Side-chain swaps in a nanobody modelled against Elongator complex protein 6

The target was Elongator complex protein 6 from a flowering plant: MDNSRANLLEEAVGISKGGRVVVVEDCVETSGAFVLHHFLKRSLYPDTSDVVIFIAFAHPFSHYERILRKMGCNLTVHRKNHRFLFLDMLTLECPDRSVKETRQDGLFALYGEIEKAVEIYSSLEGSRTITIMIDDISLIEVAANGSSNHVLDFLHYCYTLKAKYGCSFVTLNHEDIYSSANMLPLILQPEYLADVIIKAEPLATGLASDVHGQLTVLNKGSVCDLGGSSSKVCNFHFRVKENIVDYFYPGTQT

The starting binder was a 121-residue nanobody: QVQLQESGGGLVQAGGSLRLSCAASGTISDLNLTGWYRQAPGKEREFVAAISRYGFTFYADSVKGRFTISRDNAKNTVYLQMNSLKPEDTAVYYCAVVNFGSSSSSIDAYWGQGTQVTVSS

Residues were numbered sequentially along each chain, without an antibody numbering scheme. The site on the target comprised a basic stretch (R79, K80, N81, H82), a strand (L85 to D88) with the loop after it, and a helix running from E113 to L124, followed by E125. All structures and binding outcomes came from computation, and none was measured. Each variant was made from the current lead, initially the starting binder, and compared with it.

1. R53E reversed the charge of a CDR2 residue that had no stable contact with the target. Its predicted effect was stronger binding, and the variant became the current lead. E53 made no stable contact either, and binder S105 left target L87, so the contacts did not explain the gain. One possibility was that an acid suited the target's basic stretch better at long range.

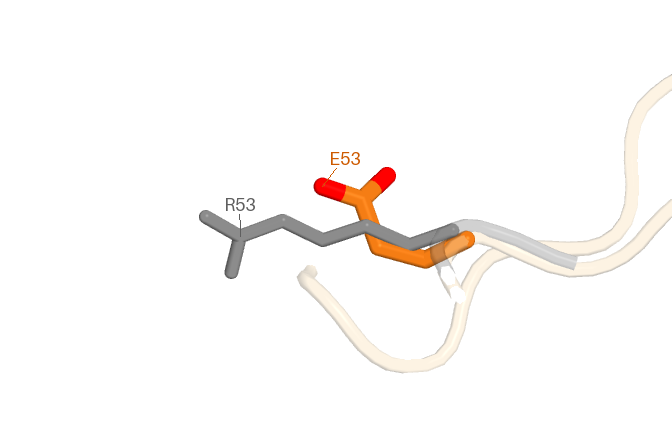
R53E, with no target residue near enough to draw; close-ups show the old side chain in gray, the new one in orange and target residues in blue. Dashes in these pictures mark polar contacts in a single prediction; some don't hold up in repeat predictions, and the text doesn't count them.

2. In N32Y+F56H+I107E, the backbone of N32 had hydrogen-bonded to target H82, and F56 had rested on target K80 and N81. I107 had lain against target A117, with backbone hydrogen bonds to E113 and K116. If these swaps were made, binding would be expected to be severely compromised. No reliable pose emerged. A glutamate near target E113 may have been repelled, although any of the swaps could have been responsible.

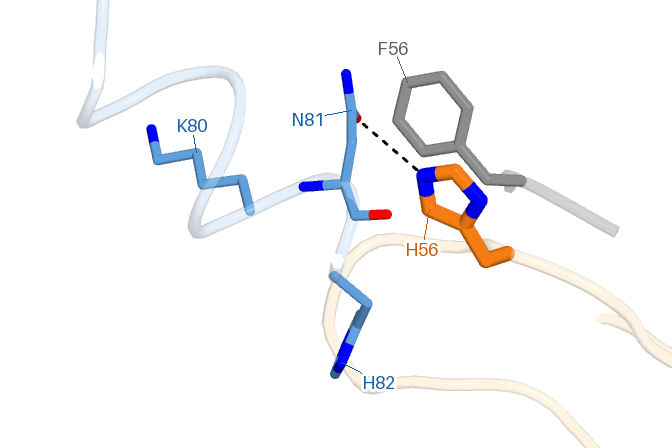
F56H with target K80, N81 and H82.

3. Y54D replaced a CDR2 tyrosine lying against target K80. The swap seemed to leave predicted affinity about where it was, and the current lead was kept. D54 still touched K80, as binder L31 now did too. The aromatic ring appeared dispensable, while an acid beside the lysine brought no evident benefit.

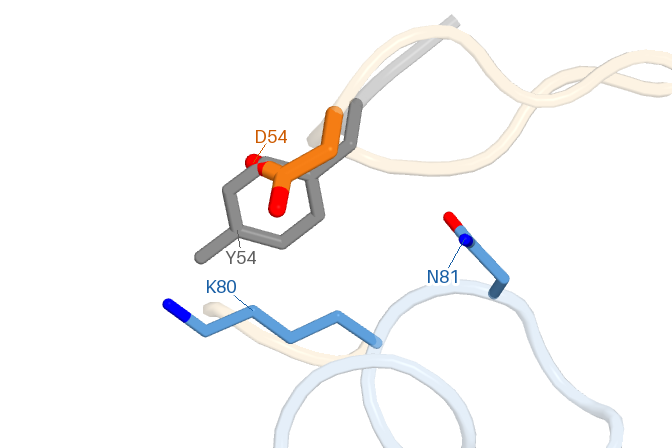
Y54D with target K80 and N81.

4. F58Y+V98W+F100T altered three hydrophobic contacts: F58 with target L124, V98 with target I120, and F100 with target H82, L85, I120 and Y121. The combination was notable for greatly impairing modelled binding. The nanobody adopted a different pose, with Y58 hydrogen-bonded to target E25 and E191, W98 on target L184 and P185, and T100 scarcely engaged. Losing the F100 ring while crowding position 98 may have spoiled the original fit.

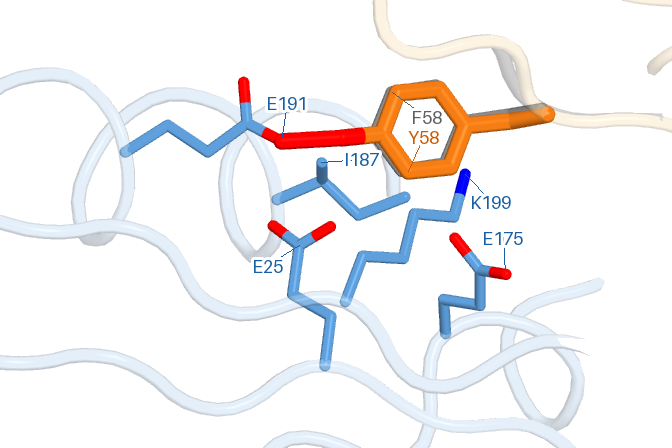
F58Y with target E25, E175, I187, E191 and K199, the old binder laid onto the new pose.

5. In L33M+F56R+Y59N, L33 had contacted target H82, F56 had contacted target K80 and N81, and Y59 had grazed target E125. These swaps were expected to weaken binding greatly. M33 reached target H82 and L124, and R56 hydrogen-bonded to the backbone of target N81, but binder L31 lost its backbone bond to H82. An arginine beside the basic stretch was a plausible liability, though it was not tested alone.

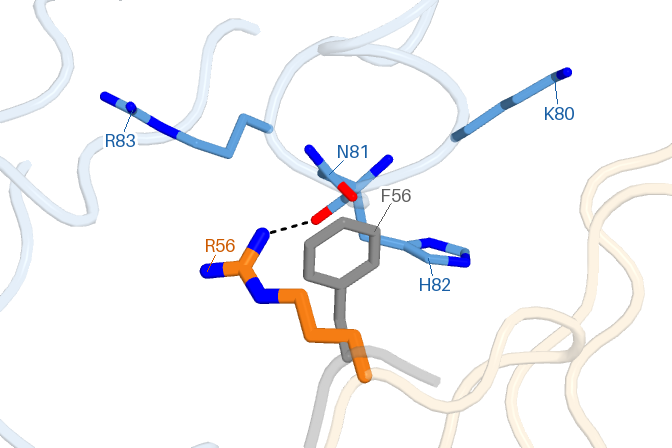
F56R with target K80, N81, H82 and R83.

6. F56V+S106R+A109I changed the phenylalanine on target K80 and N81, a serine that brushed target E113, and an alanine without a stable contact. Bearing these swaps, the binder was predicted to bind more strongly, and it became the current lead. V56 retained N81, R106 only skimmed E113, and I109 settled on target K116 and I120, while binder L31 gained target K80. The added nonpolar contact with the helix may have helped, but the three contributions could not be separated.

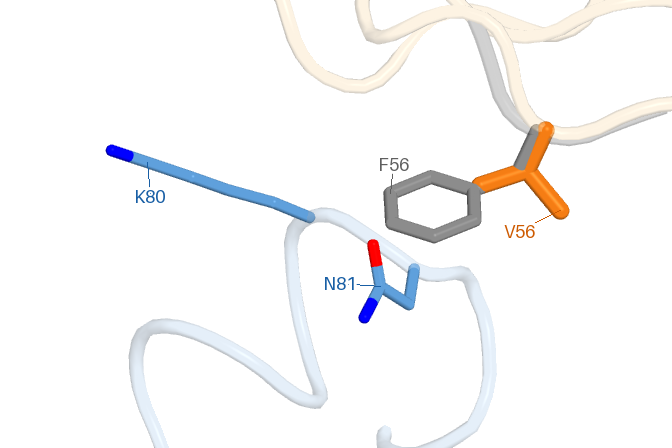
F56V with target K80 and N81.

7. G101R placed a long, charged side chain at a CDR3 position that had no lasting target contact. The computed effect was that binding became neither stronger nor weaker, and the swap was not retained. R101 also found no partner, which presumably explained the tolerance, and the small rearrangements elsewhere had little net effect.

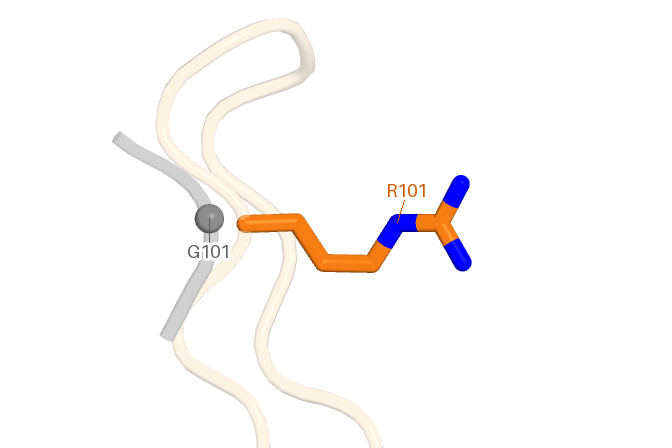
G101R, with no target residue near enough to draw.

8. In N32S+V98I+N99D, N32 had supplied a backbone bond to target H82, V98 had touched target I120, and N99 had lacked a stable partner. With these swaps, binding was predicted to improve, and the variant became the current lead. I98 stayed on I120, S32 only grazed H82, and D99 remained free. Binder F58 gained target H82, S104 formed a backbone-to-backbone bond with target D88, and R106 closed on target E113. These gains perhaps outweighed the loss of hydrogen bonds from binder L31, position 32 and Y37, and of the F100 contact with I120. No single swap could be credited.

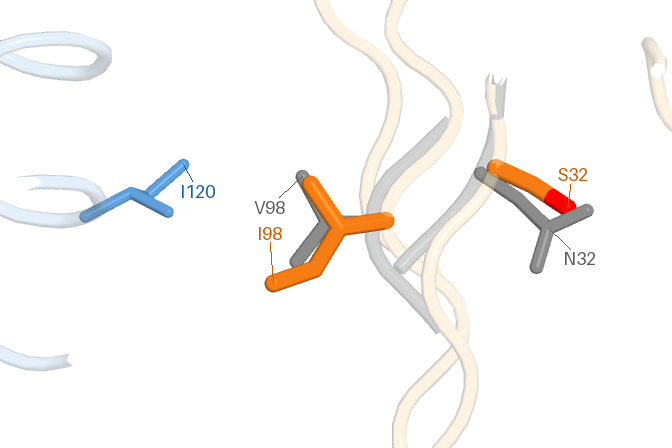
V98I and N32S with target I120.

9. S104D replaced a serine that hydrogen-bonded to target T91 and paired its backbone with that of target D88. This appeared to leave computed affinity much as it was, so the current lead stood. D104 kept the backbone pairing but lost the T91 bond and brought a like charge near D88, while binder I107 gained target L85. The backbone bond may have mattered more than the side chain.

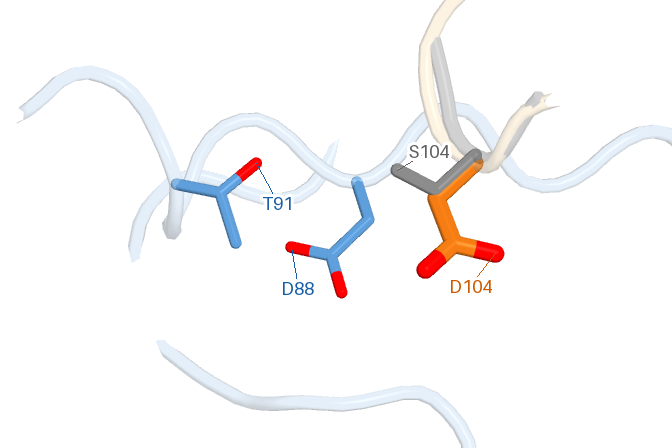
S104D with target D88 and T91.

10. S32Y+S104T+I107A changed the serine grazing target H82, the serine bonded to target D88 and T91, and the isoleucine on target K116 and A117. The combination stood out for sharply impairing predicted binding. Y32 hardly touched H82, T104 had no stable contact, and A107 kept only the backbone bond to target E113. CDR3 had thus loosened from both strand and helix, a plausible cause of the decline.

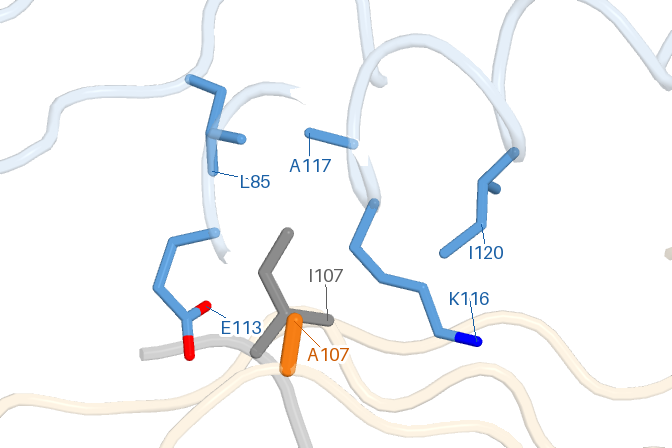
I107A with target L85, E113, K116, A117 and I120.

11. In Y54K+V56L+I107W, the old residues had rested on target K80, on N81, and on K116 and A117, respectively. The swaps were expected to weaken binding severely. Yet K54 hydrogen-bonded to target N81, L56 stayed on it, and W107 spread across target L85, F86, L87, E113 and A117. Position 107 lost K116, however, and binder L33, I98 and F100 lost target L124, I120 and H82, respectively. The large indole may have displaced the binder from these central contacts.

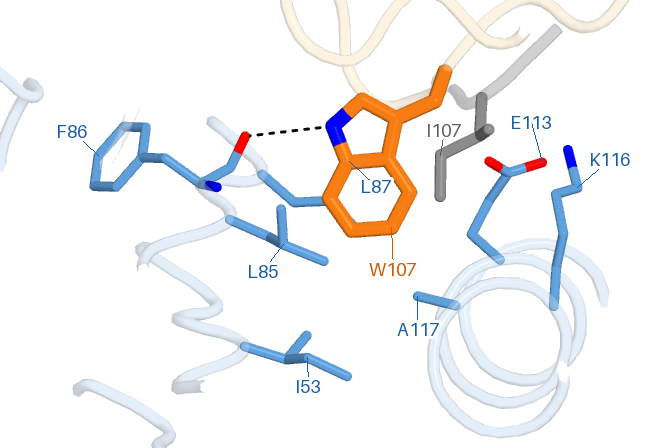
I107W with target I53, L85, F86, L87, E113, K116 and A117.

12. L33S+Y59V+I107H replaced the leucine on target H82 and L124, a tyrosine at the edge of target L124, and the isoleucine on the target helix. Carrying these swaps, the binder was predicted to bind far less strongly. It could not be placed on the target with confidence. Making two aliphatic contact residues polar at once was a reasonable, though unproven, explanation.

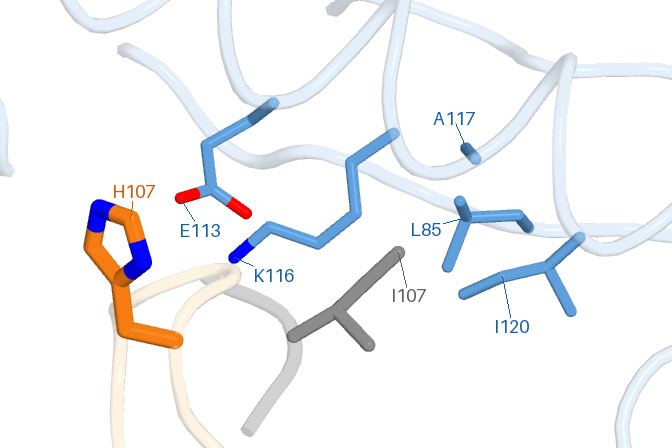
I107H with target L85, E113, K116, A117 and I120, the variant laid onto the earlier design's pose.

13. In L31N+S32D+Y54L, L31 had lain against target R79 and K80, S32 had grazed target H82, and Y54 had contacted target K80. The predicted effect was weaker binding. N31 made only glancing contacts, D32 formed a backbone bond to H82, and L54 stayed on K80. Binder D30 and E53 formed salt bridges with K80, but F58 lost H82 and S104 lost its backbone bond to target D88. The new charge pairs apparently failed to compensate for these losses and the reduced packing at position 31.

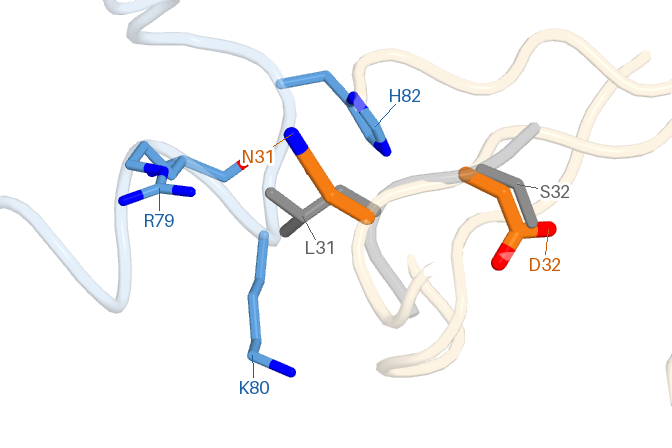
L31N and S32D with target R79, K80 and H82.

14. F58H+F100W+I107Y changed F58, on target H82, L124 and E125; F100, on target H82, L85 and Y121; and I107, on target K116 and A117. Were these swaps made, binding would be expected to suffer badly. The modelling gave no trustworthy pose. Larger rings at 100 and 107 might not have fitted, and histidine offered less nonpolar surface at 58.

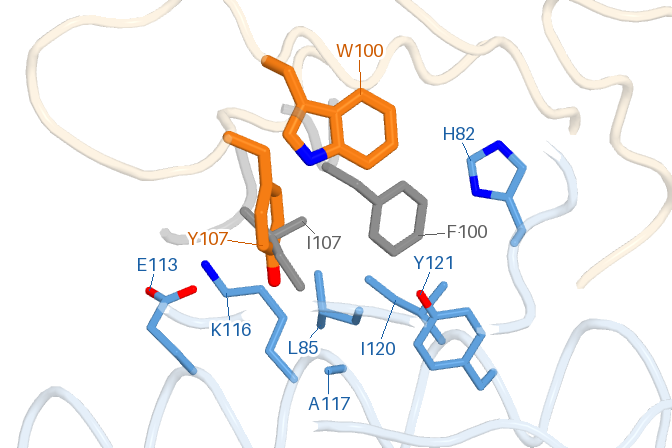
I107Y and F100W with target H82, L85, E113, K116, A117, I120 and Y121, the variant laid onto the earlier design's pose.

15. L31E+L33Q+I107R exchanged three aliphatic residues, which had touched target R79 and K80, H82 and L124, and K116 and A117, respectively. The swaps seemed to leave predicted affinity far lower. The binder's placement was again uncertain. Although E31 and R107 could in principle have paired with nearby target charges, the result suggested that nonpolar contact mattered more.

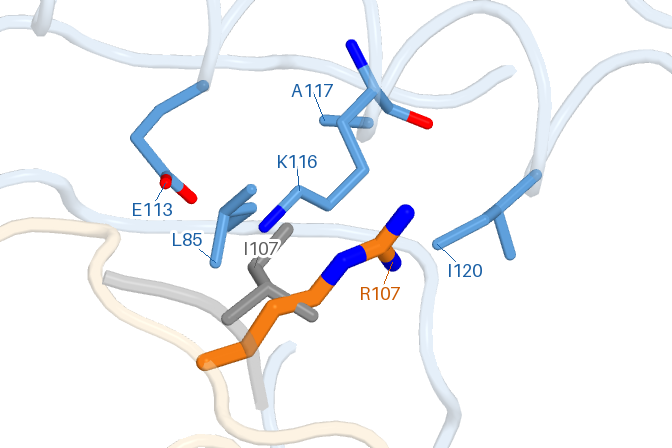
I107R with target L85, E113, K116, A117 and I120, the variant laid onto the earlier design's pose.

16. In S32Y+Y59D+R106L, S32 and Y59 had only brushed target H82 and L124, respectively, while R106 had rested on target E113. The combination was of interest because it impaired modelled binding. Y32 and D59 stayed marginal, and L106 touched target L87 and E113. Binder L31 lost target K80, F58 lost H82, and S104 lost its backbone bond to target D88. These indirect losses, or removal of the positive charge beside E113, may have been responsible.

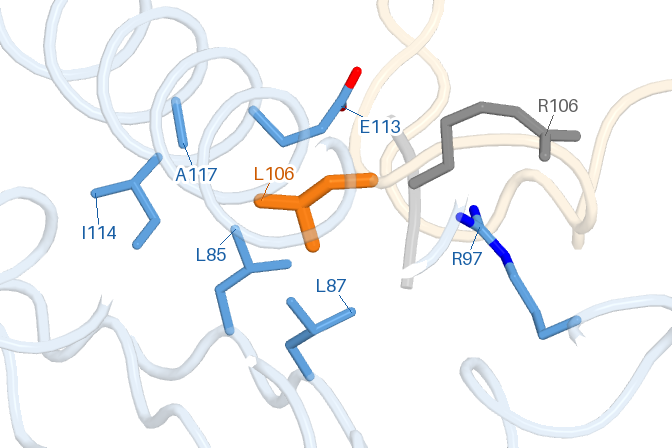
R106L with target L85, L87, R97, E113, I114 and A117.

17. L33R alone replaced the leucine contacting target H82 and L124. It was expected to weaken binding greatly. R33 touched the same two residues, and binder F100 regained target I120, so the contacts alone did not explain the loss. Partly burying a charge may have been costly. Since methionine, serine and glutamine had also appeared in much poorer variants, the position might have required both the shape and the nonpolar character of leucine.

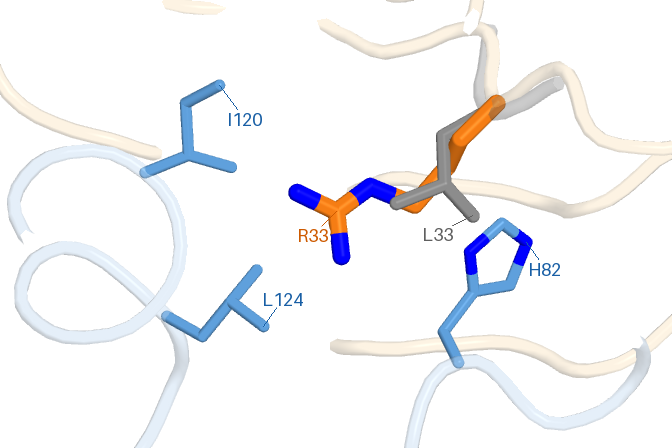
L33R with target H82, I120 and L124.

The best design overall was variant 8, which carried N32S+R53E+F56V+V98I+N99D+S106R+A109I. It had a confidently modelled interface and was predicted to bind far better than the starting nanobody.

Its sequence was: QVQLQESGGGLVQAGGSLRLSCAASGTISDLSLTGWYRQAPGKEREFVAAISEYGVTFYADSVKGRFTISRDNAKNTVYLQMNSLKPEDTAVYYCAVIDFGSSSSRIDIYWGQGTQVTVSS

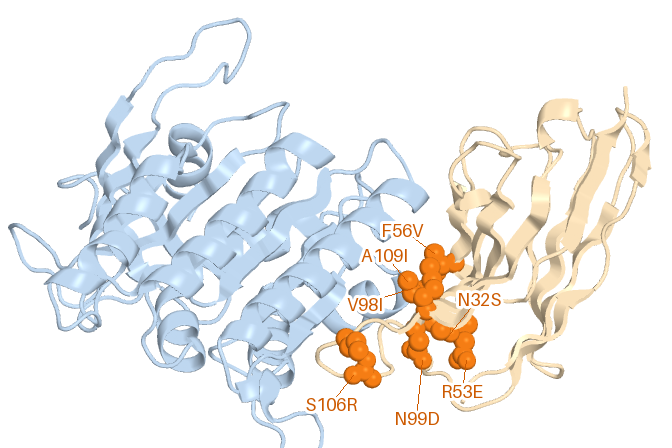
The final complex, with the target in pale blue, the binder in pale orange and side chains that differ from the start as orange spheres.

The predictions favored a largely nonpolar binder surface over target H82, L85 and the helix from K116 to L124. Leucine at binder position 33, against target H82 and L124, had the most direct support. Phenylalanines at 58 and 100 also met H82, and isoleucines at 98, 107 and 109 lined the helix. Every replacement of F58, F100 or I107 came in a much poorer variant, although always alongside other swaps. At the margins, the favored binder had L31 on target R79 and K80, a compact V56 on N81, a backbone bond from 104 to D88, and R106 beside E113. Glutamate was preferred to arginine at 53, while positions 54, 101 and 104 each tolerated a charged residue. The predictions argued against arginine at 33 and, less directly, against polar or bulkier residues at the central contacts, alanine at 107, tyrosine at 32, and trading nonpolar packing for salt bridges at the rim.